Biochemist: The target is methylated-DNA--[protein]-cysteine S-methyltransferase from a Chloroflexota bacterium.

Target sequence: MSSLRFGRVESPIGPIWVGETDAGVAACSRADSPEPMLAGLSRRFPGVEPVAADVGAAWAKEGSRAPLDLRGFSAFDAAVYRAVAAIPAGETLTYGDVAALVGAPGAGRAAGGAMARCPLFPAVPCHRVVRASDGWSGWGGDVGLKRRLLAAERR

Starting minibinder: MEDLSKVKRILLALVEKEGVFENKVDEEEVEILLRALSMIASGEDVSRGIFRAAEALLDFIIDRVKDEEEKRFLEDYLEKLKEKERRR

Modelled complex:
Amino acid sequence: MSSLRFGRVESPIGPIWVGETDAGVAACSRADSPEPMLAGLSRRFPGVEPVAADVGAAWAKEGSRAPLDLRGFSAFDAAVYRAVAAIPAGETLTYGDVAALVGAPGAGRAAGGAMARCPLFPAVPCHRVVRASDGWSGWGGDVGLKRRLLAAERR
Amino acid sequence: MEDLSKVKRILLALVEKEGVFENKVDEEEVEILLRALSMIASGEDVSRGIFRAAEALLDFIIDRVKDEEEKRFLEDYLEKLKEKERRR
């Protein structure tokens, strides 16, 4: 008896699309159109029609932890997103740290792959994961946004 | 070390009961916390981020524990983690 709702909300990174179920946030998108997000959600929740509705945005406005619905991801990807969601504002983990926390020490590259596929930023705070070597790379290459978000969280 | 074994028992029992948590903490979060605590306890060279993630997860879970004796035990454990981090 799952419902899938989606809507656009304001956030500290500007307007975002949010898809959610009764279990929590299932996807977020900064794209102008919700269609890429909805396509991904259709693959994860087959047979469930998304409905435009008001969505809960308290987590985005308050910077609090979002409840997450990670069904439809591989066990590894879901574990990575859960671990990243645990990183407090003002802190970072390396990709190697994330891999160790999900029971796959040494699999930092695989954790990076999971992060590149992540459709839940900023509900999953992807910007808080950094490379050990330079602290900047990864996460789709938007270093400027990453730098600004990390700086703002350290205040 | 024996404190960590008790933490594990408390958290795993809480996950199985579900009635102790209000549906806001799941089994995966507990497993992540326990891995972080095991890494810290083993003397591994863990990052500040792992310490802080463990502290945040434990604090989040403590807020949802109803048994006062278990809650106090976990609070004491959290303080030990913070002290260990400061001594690094």

Structural biologist: The structures and binding effects here are all computed, so however plausible they seem, none is a measurement.

Biochemist: The first variant changes the binder's I to K at position 32 and R to E at 52. What do the old residues touch?

Structural biologist: I32, in helix 2, rests against target R82, A83 and L101, while R52, in helix 3, forms a salt bridge with target E91. The result is a large predicted loss, with no reliable pose. Both substitutions plausibly bring like charges together.

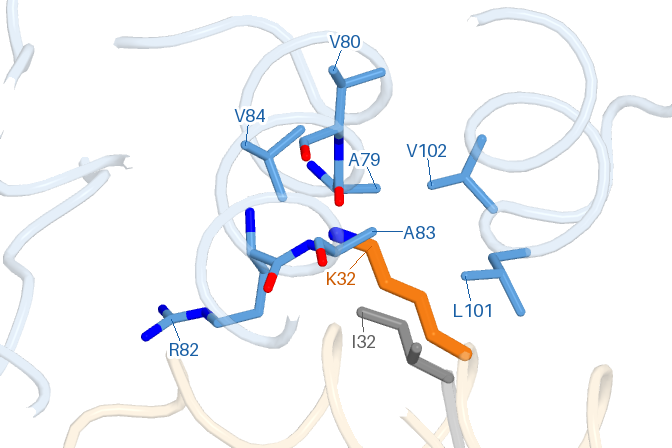
I32K laid onto the parent's pose near target R82, A83 and L101, with the old side chain gray, the new orange and the target blue. Each close-up shows one of several predicted models, with close polar atoms joined by dashes; the description keeps to bonds found in a majority of the models.

Biochemist: What about A to Q at 36 and F to T at 60?

Structural biologist: A36 grazes target L101, and F60 lies against target R65. This comes out far behind in the prediction. Q36 reaches L101, but T60 has no stable contact, binder D26 loses its salt bridge to target R82, and I32 loses contacts too. Crowding at 36 or the missing ring could be responsible.

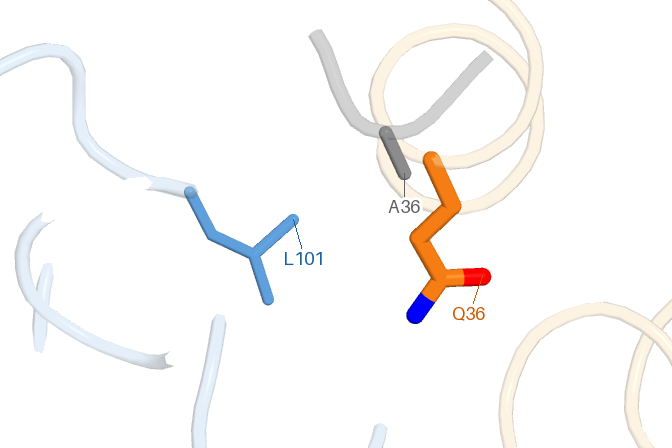
A36Q beside target L101.

Biochemist: And K to H at 24, with E to I at 28?

Structural biologist: K24, in a loop, has no lasting contact, and E28 meets target A79 and R82. The pair gives a predicted gain and becomes the parent. H24 settles against target P67, I28 keeps the same partners, and binder A53 gains target A86. Better nonpolar packing from either substitution may explain it.

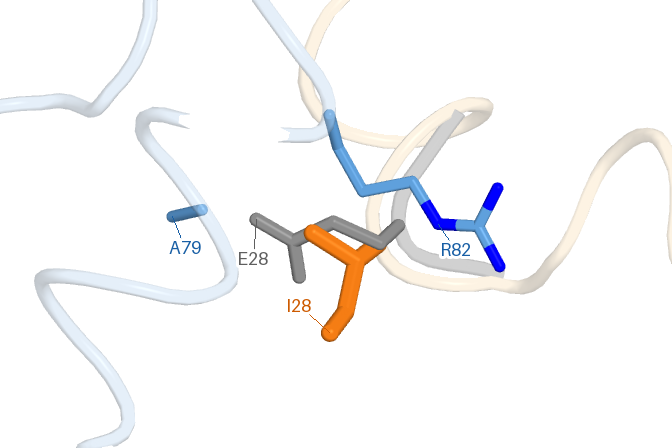
E28I with target A79 and R82.

Biochemist: Next, N to R at 23 and E to D at 29?

Structural biologist: N23 only brushes target D22, A23, P67 and L68, while E29 bridges to target R65 and R82. This variant comes out ahead in the prediction and is the new parent. R23 lies against A23 and P67, and D29 keeps both salt bridges. The longer arginine may fill out the loop's interface, though the credit cannot be divided.

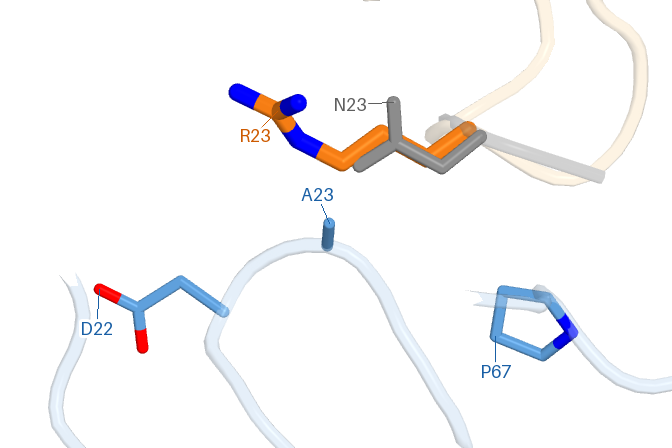
N23R near target D22, A23 and P67.

Biochemist: How about R to E at 35 and A to Q at 53?

Structural biologist: R35 hydrogen-bonds to target L101's backbone and covers L101 through G103; A53 touches target A86. The predicted loss is large. Q53 adds a hydrogen bond to target A83's backbone, but E35 retains only contact with L101. Glutamate cannot donate arginine's hydrogen bond, a likely cost.

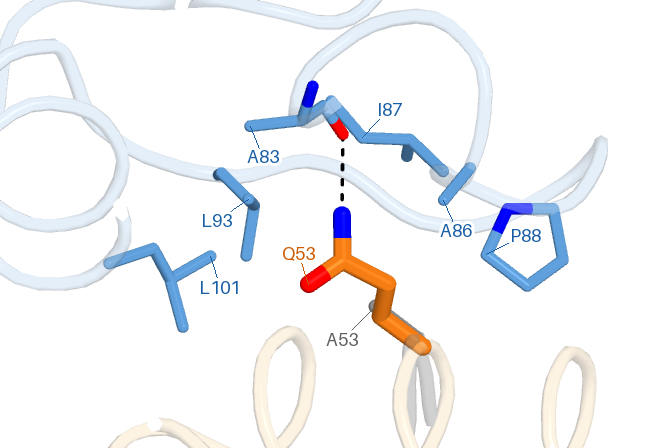
A53Q among target A83, A86, P88 and L101.

Biochemist: What follows from R to K at 23 and I to Q at 32?

Structural biologist: R23 contacts target A23 and P67, and I32 contacts target R82 and A83. In the prediction, this falls far behind. K23 merely skims target D22. Q32 hydrogen-bonds to the backbone of target A79 and A83, but binder D29 loses its bridge to R82. A polar group may disturb the packing here.

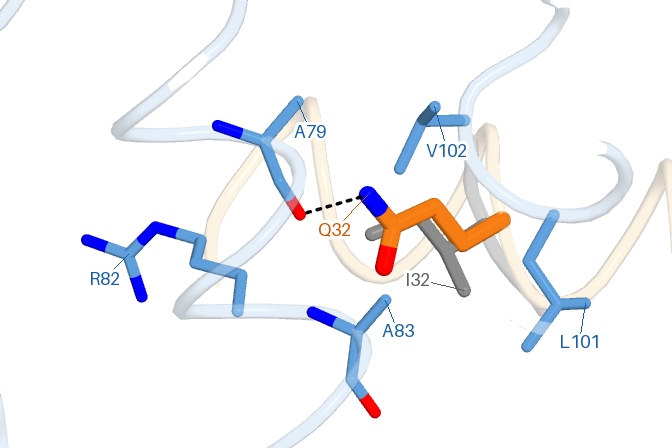
I32Q near target A79, R82 and A83.

Biochemist: Then D to Q at 26 and L to W at 57?

Structural biologist: D26 pairs with target R82, and L57 sits lightly by target R65 and A86. A predicted loss follows. W57 presses against both, but Q26 offers R82 only a neutral hydrogen bond, and binder H24 and D29 lose their polar links to R65. Lost charge or added bulk could account for it.

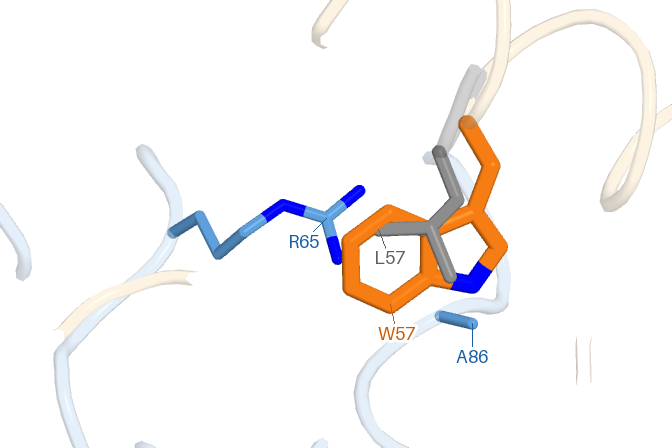
L57W with target R65 and A86.

Biochemist: And D to E at 29, with L to Y at 57?

Structural biologist: D29 bridges target R65 and R82, and L57 is just within reach of R65 and target A86. The variant lands far behind in the prediction. E29 keeps both bridges and Y57 makes fuller contact, so the contacts don't explain it.

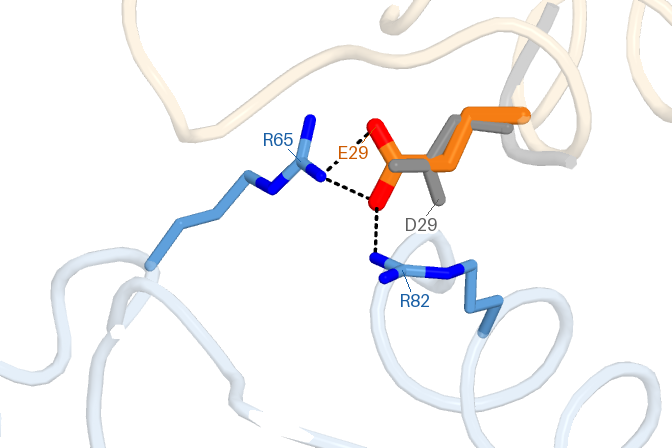
D29E with target R65 and R82.

Biochemist: What of A to Y at 36 and F to L at 60?

Structural biologist: A36 scarcely meets target L101, while F60 leans on target R65. Together they bring a large predicted loss. Y36 reaches target L93 and L101, L60 has no steady partner, and the binder shifts, pulling H24 off target R65 and P67. Again, crowding or the missing F60 ring may be the cause.

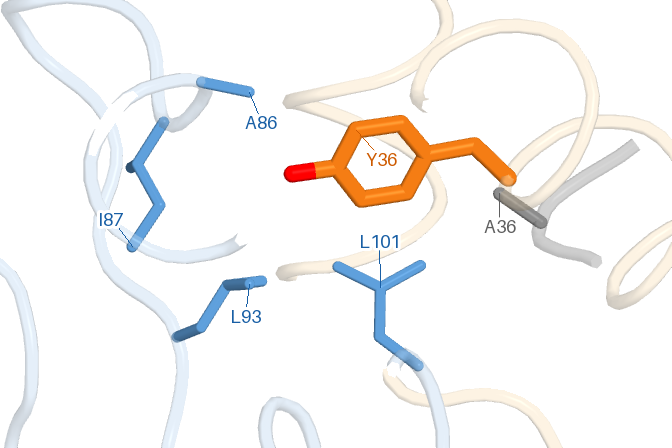
A36Y near target L93 and L101.

Biochemist: Suppose L goes to Q at 57 and F to S at 60?

Structural biologist: L57 grazes target R65 and A86, and F60 rests on R65. This comes out behind in the prediction. Q57 stays marginal, S60 makes no stable contact, and binder R23, H24 and A53 lose contacts. With 36 unchanged, this strengthens the inference that the aromatic ring matters.

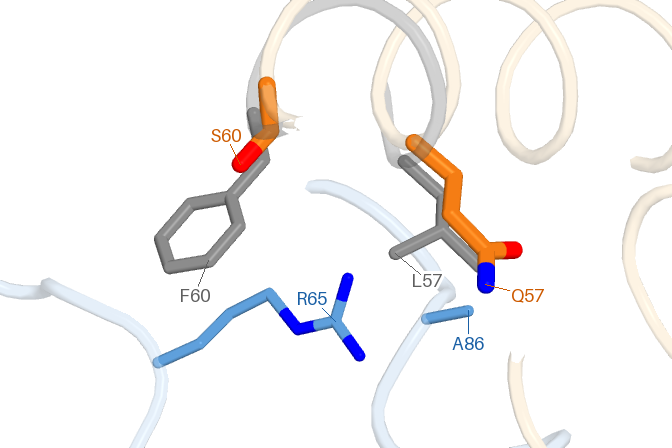
L57Q and F60S by target R65 and A86.

Biochemist: What about E to K at 22 and I to E at 50?

Structural biologist: Binder E22 has no regular partner, while I50 touches target D97 and L101. There is a large predicted loss. K22 also stays free. E50 trades L101 for target L93 and puts negative charge close to D97, probably causing repulsion.

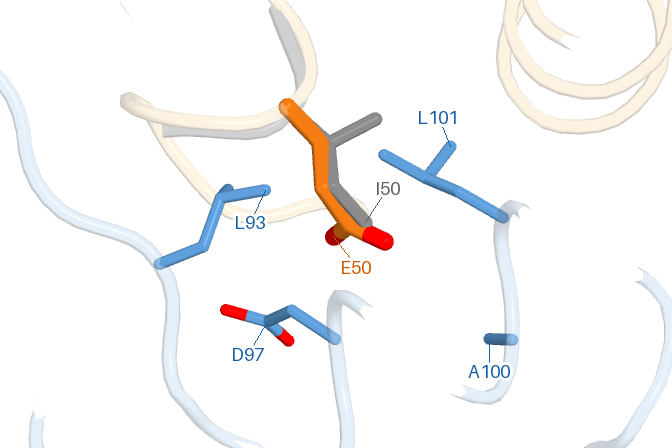
I50E near target L93, D97 and L101.

Biochemist: And V to I at 25, with D to E at 29?

Structural biologist: V25 brushes target R65, and D29 bridges R65 and target R82. The prediction puts the variant behind. Both new residues keep those contacts, while binder L57 gains target A86 and binder A56 loses target P88. No clear cause emerges.

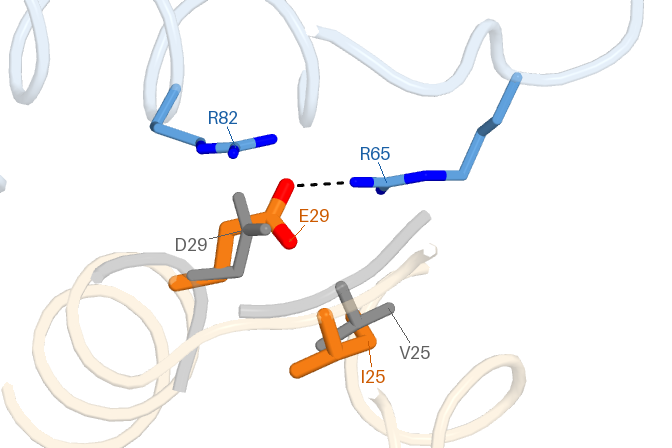
D29E and V25I with target R65 and R82.

Biochemist: How about R to I at 35 and S to N at 47?

Structural biologist: R35 spans target L101 through G103, and S47, in a loop, hydrogen-bonds to target D97. The pair trails far behind in the prediction. N47 keeps that bond and adds target L93, but I35 touches only L101. Losing arginine's reach and backbone hydrogen bond is the likelier cause.

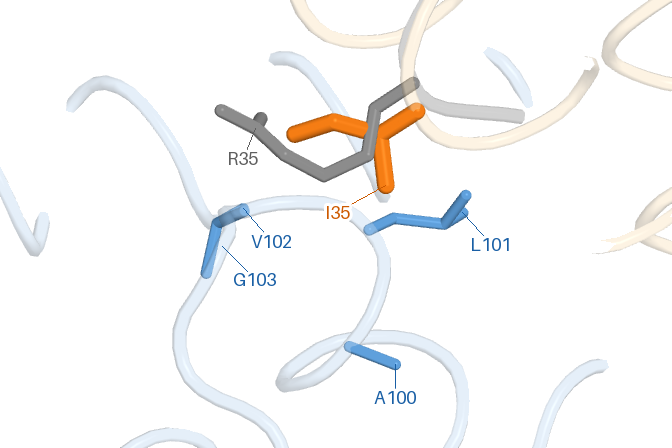
R35I beside target L101, V102 and G103.

Biochemist: What happens with R to K at 23 and D to E at 29?

Structural biologist: R23 lies against target A23 and P67, and D29 pairs with target R65 and R82. It is a predicted loss. E29 holds both bridges, but K23 has no lasting contact, and binder H24 loses its backbone hydrogen bond to R65. Charge alone apparently cannot replace arginine's shape or aspartate's shorter length.

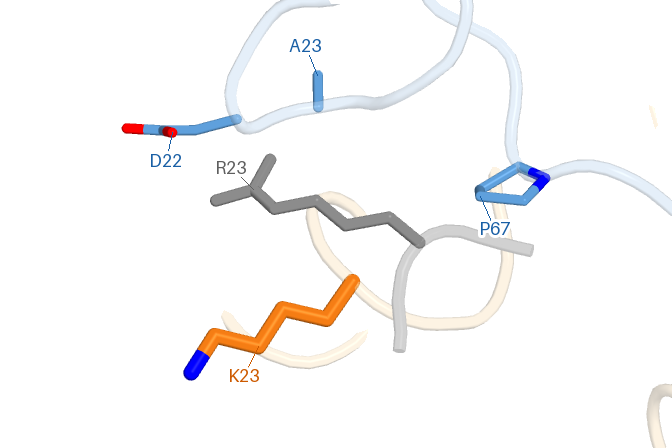
R23K near target D22, A23 and P67.

Biochemist: And V to K at 25, with R to Y at 35?

Structural biologist: V25 skims target R65, while R35 covers target L101 through G103 and bonds to the backbone. This ends far behind in the prediction. Y35 touches L101 and G103 without that bond. K25 hydrogen-bonds to target A23's backbone, but binder H24 loses target R65 and P67. Either disruption could matter.

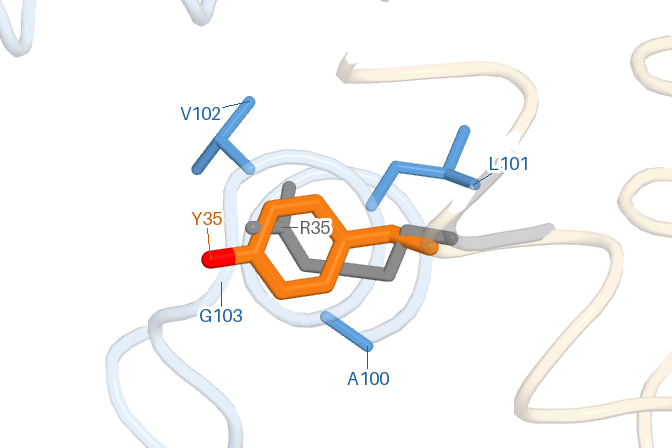
R35Y beside target L101, V102 and G103.

Biochemist: Which design is best overall?

Structural biologist: The one carrying N23R, K24H, E28I and E29D, which comes out far ahead of the start in the prediction, with a confidently modelled interface.

Final sequence: MEDLSKVKRILLALVEKEGVFERHVDEIDVEILLRALSMIASGEDVSRGIFRAAEALLDFIIDRVKDEEEKRFLEDYLEKLKEKERRR

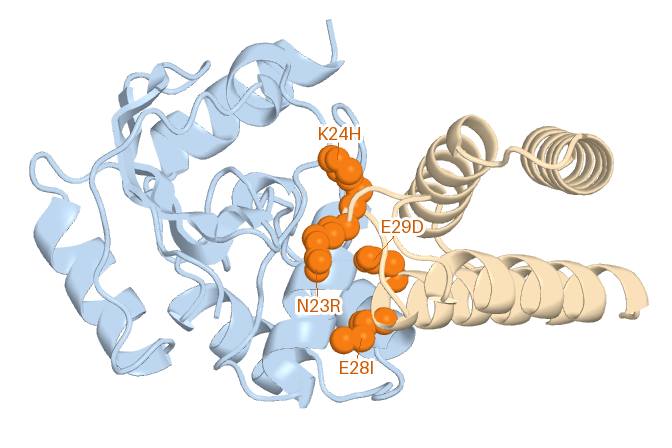
The final complex, with the target pale blue, the binder pale orange and changed side chains as orange spheres.

Biochemist: So what does this target want from a binder?

Structural biologist: Substitutions came in pairs, so individual roles are inferred. The predictions favor acids facing the target's arginines: D26 for R82, and D29 for R65 and R82. They favor nonpolar I28 and I32 along target A79 to A83, I50 by target L101, and aromatic F60 against R65. Binder R23 and H24 suit target P67, R35 supplies a hydrogen bond to L101's backbone, S47 supplies one to target D97, and R48 and R52 complement target E91.

They disfavor like charges near target R82, E91 or D97, polar residues at binder position 32, bulk at 36 or 57, glutamate at 29, and replacing R23, R35 or F60. Extra contacts alone do not ensure a predicted gain.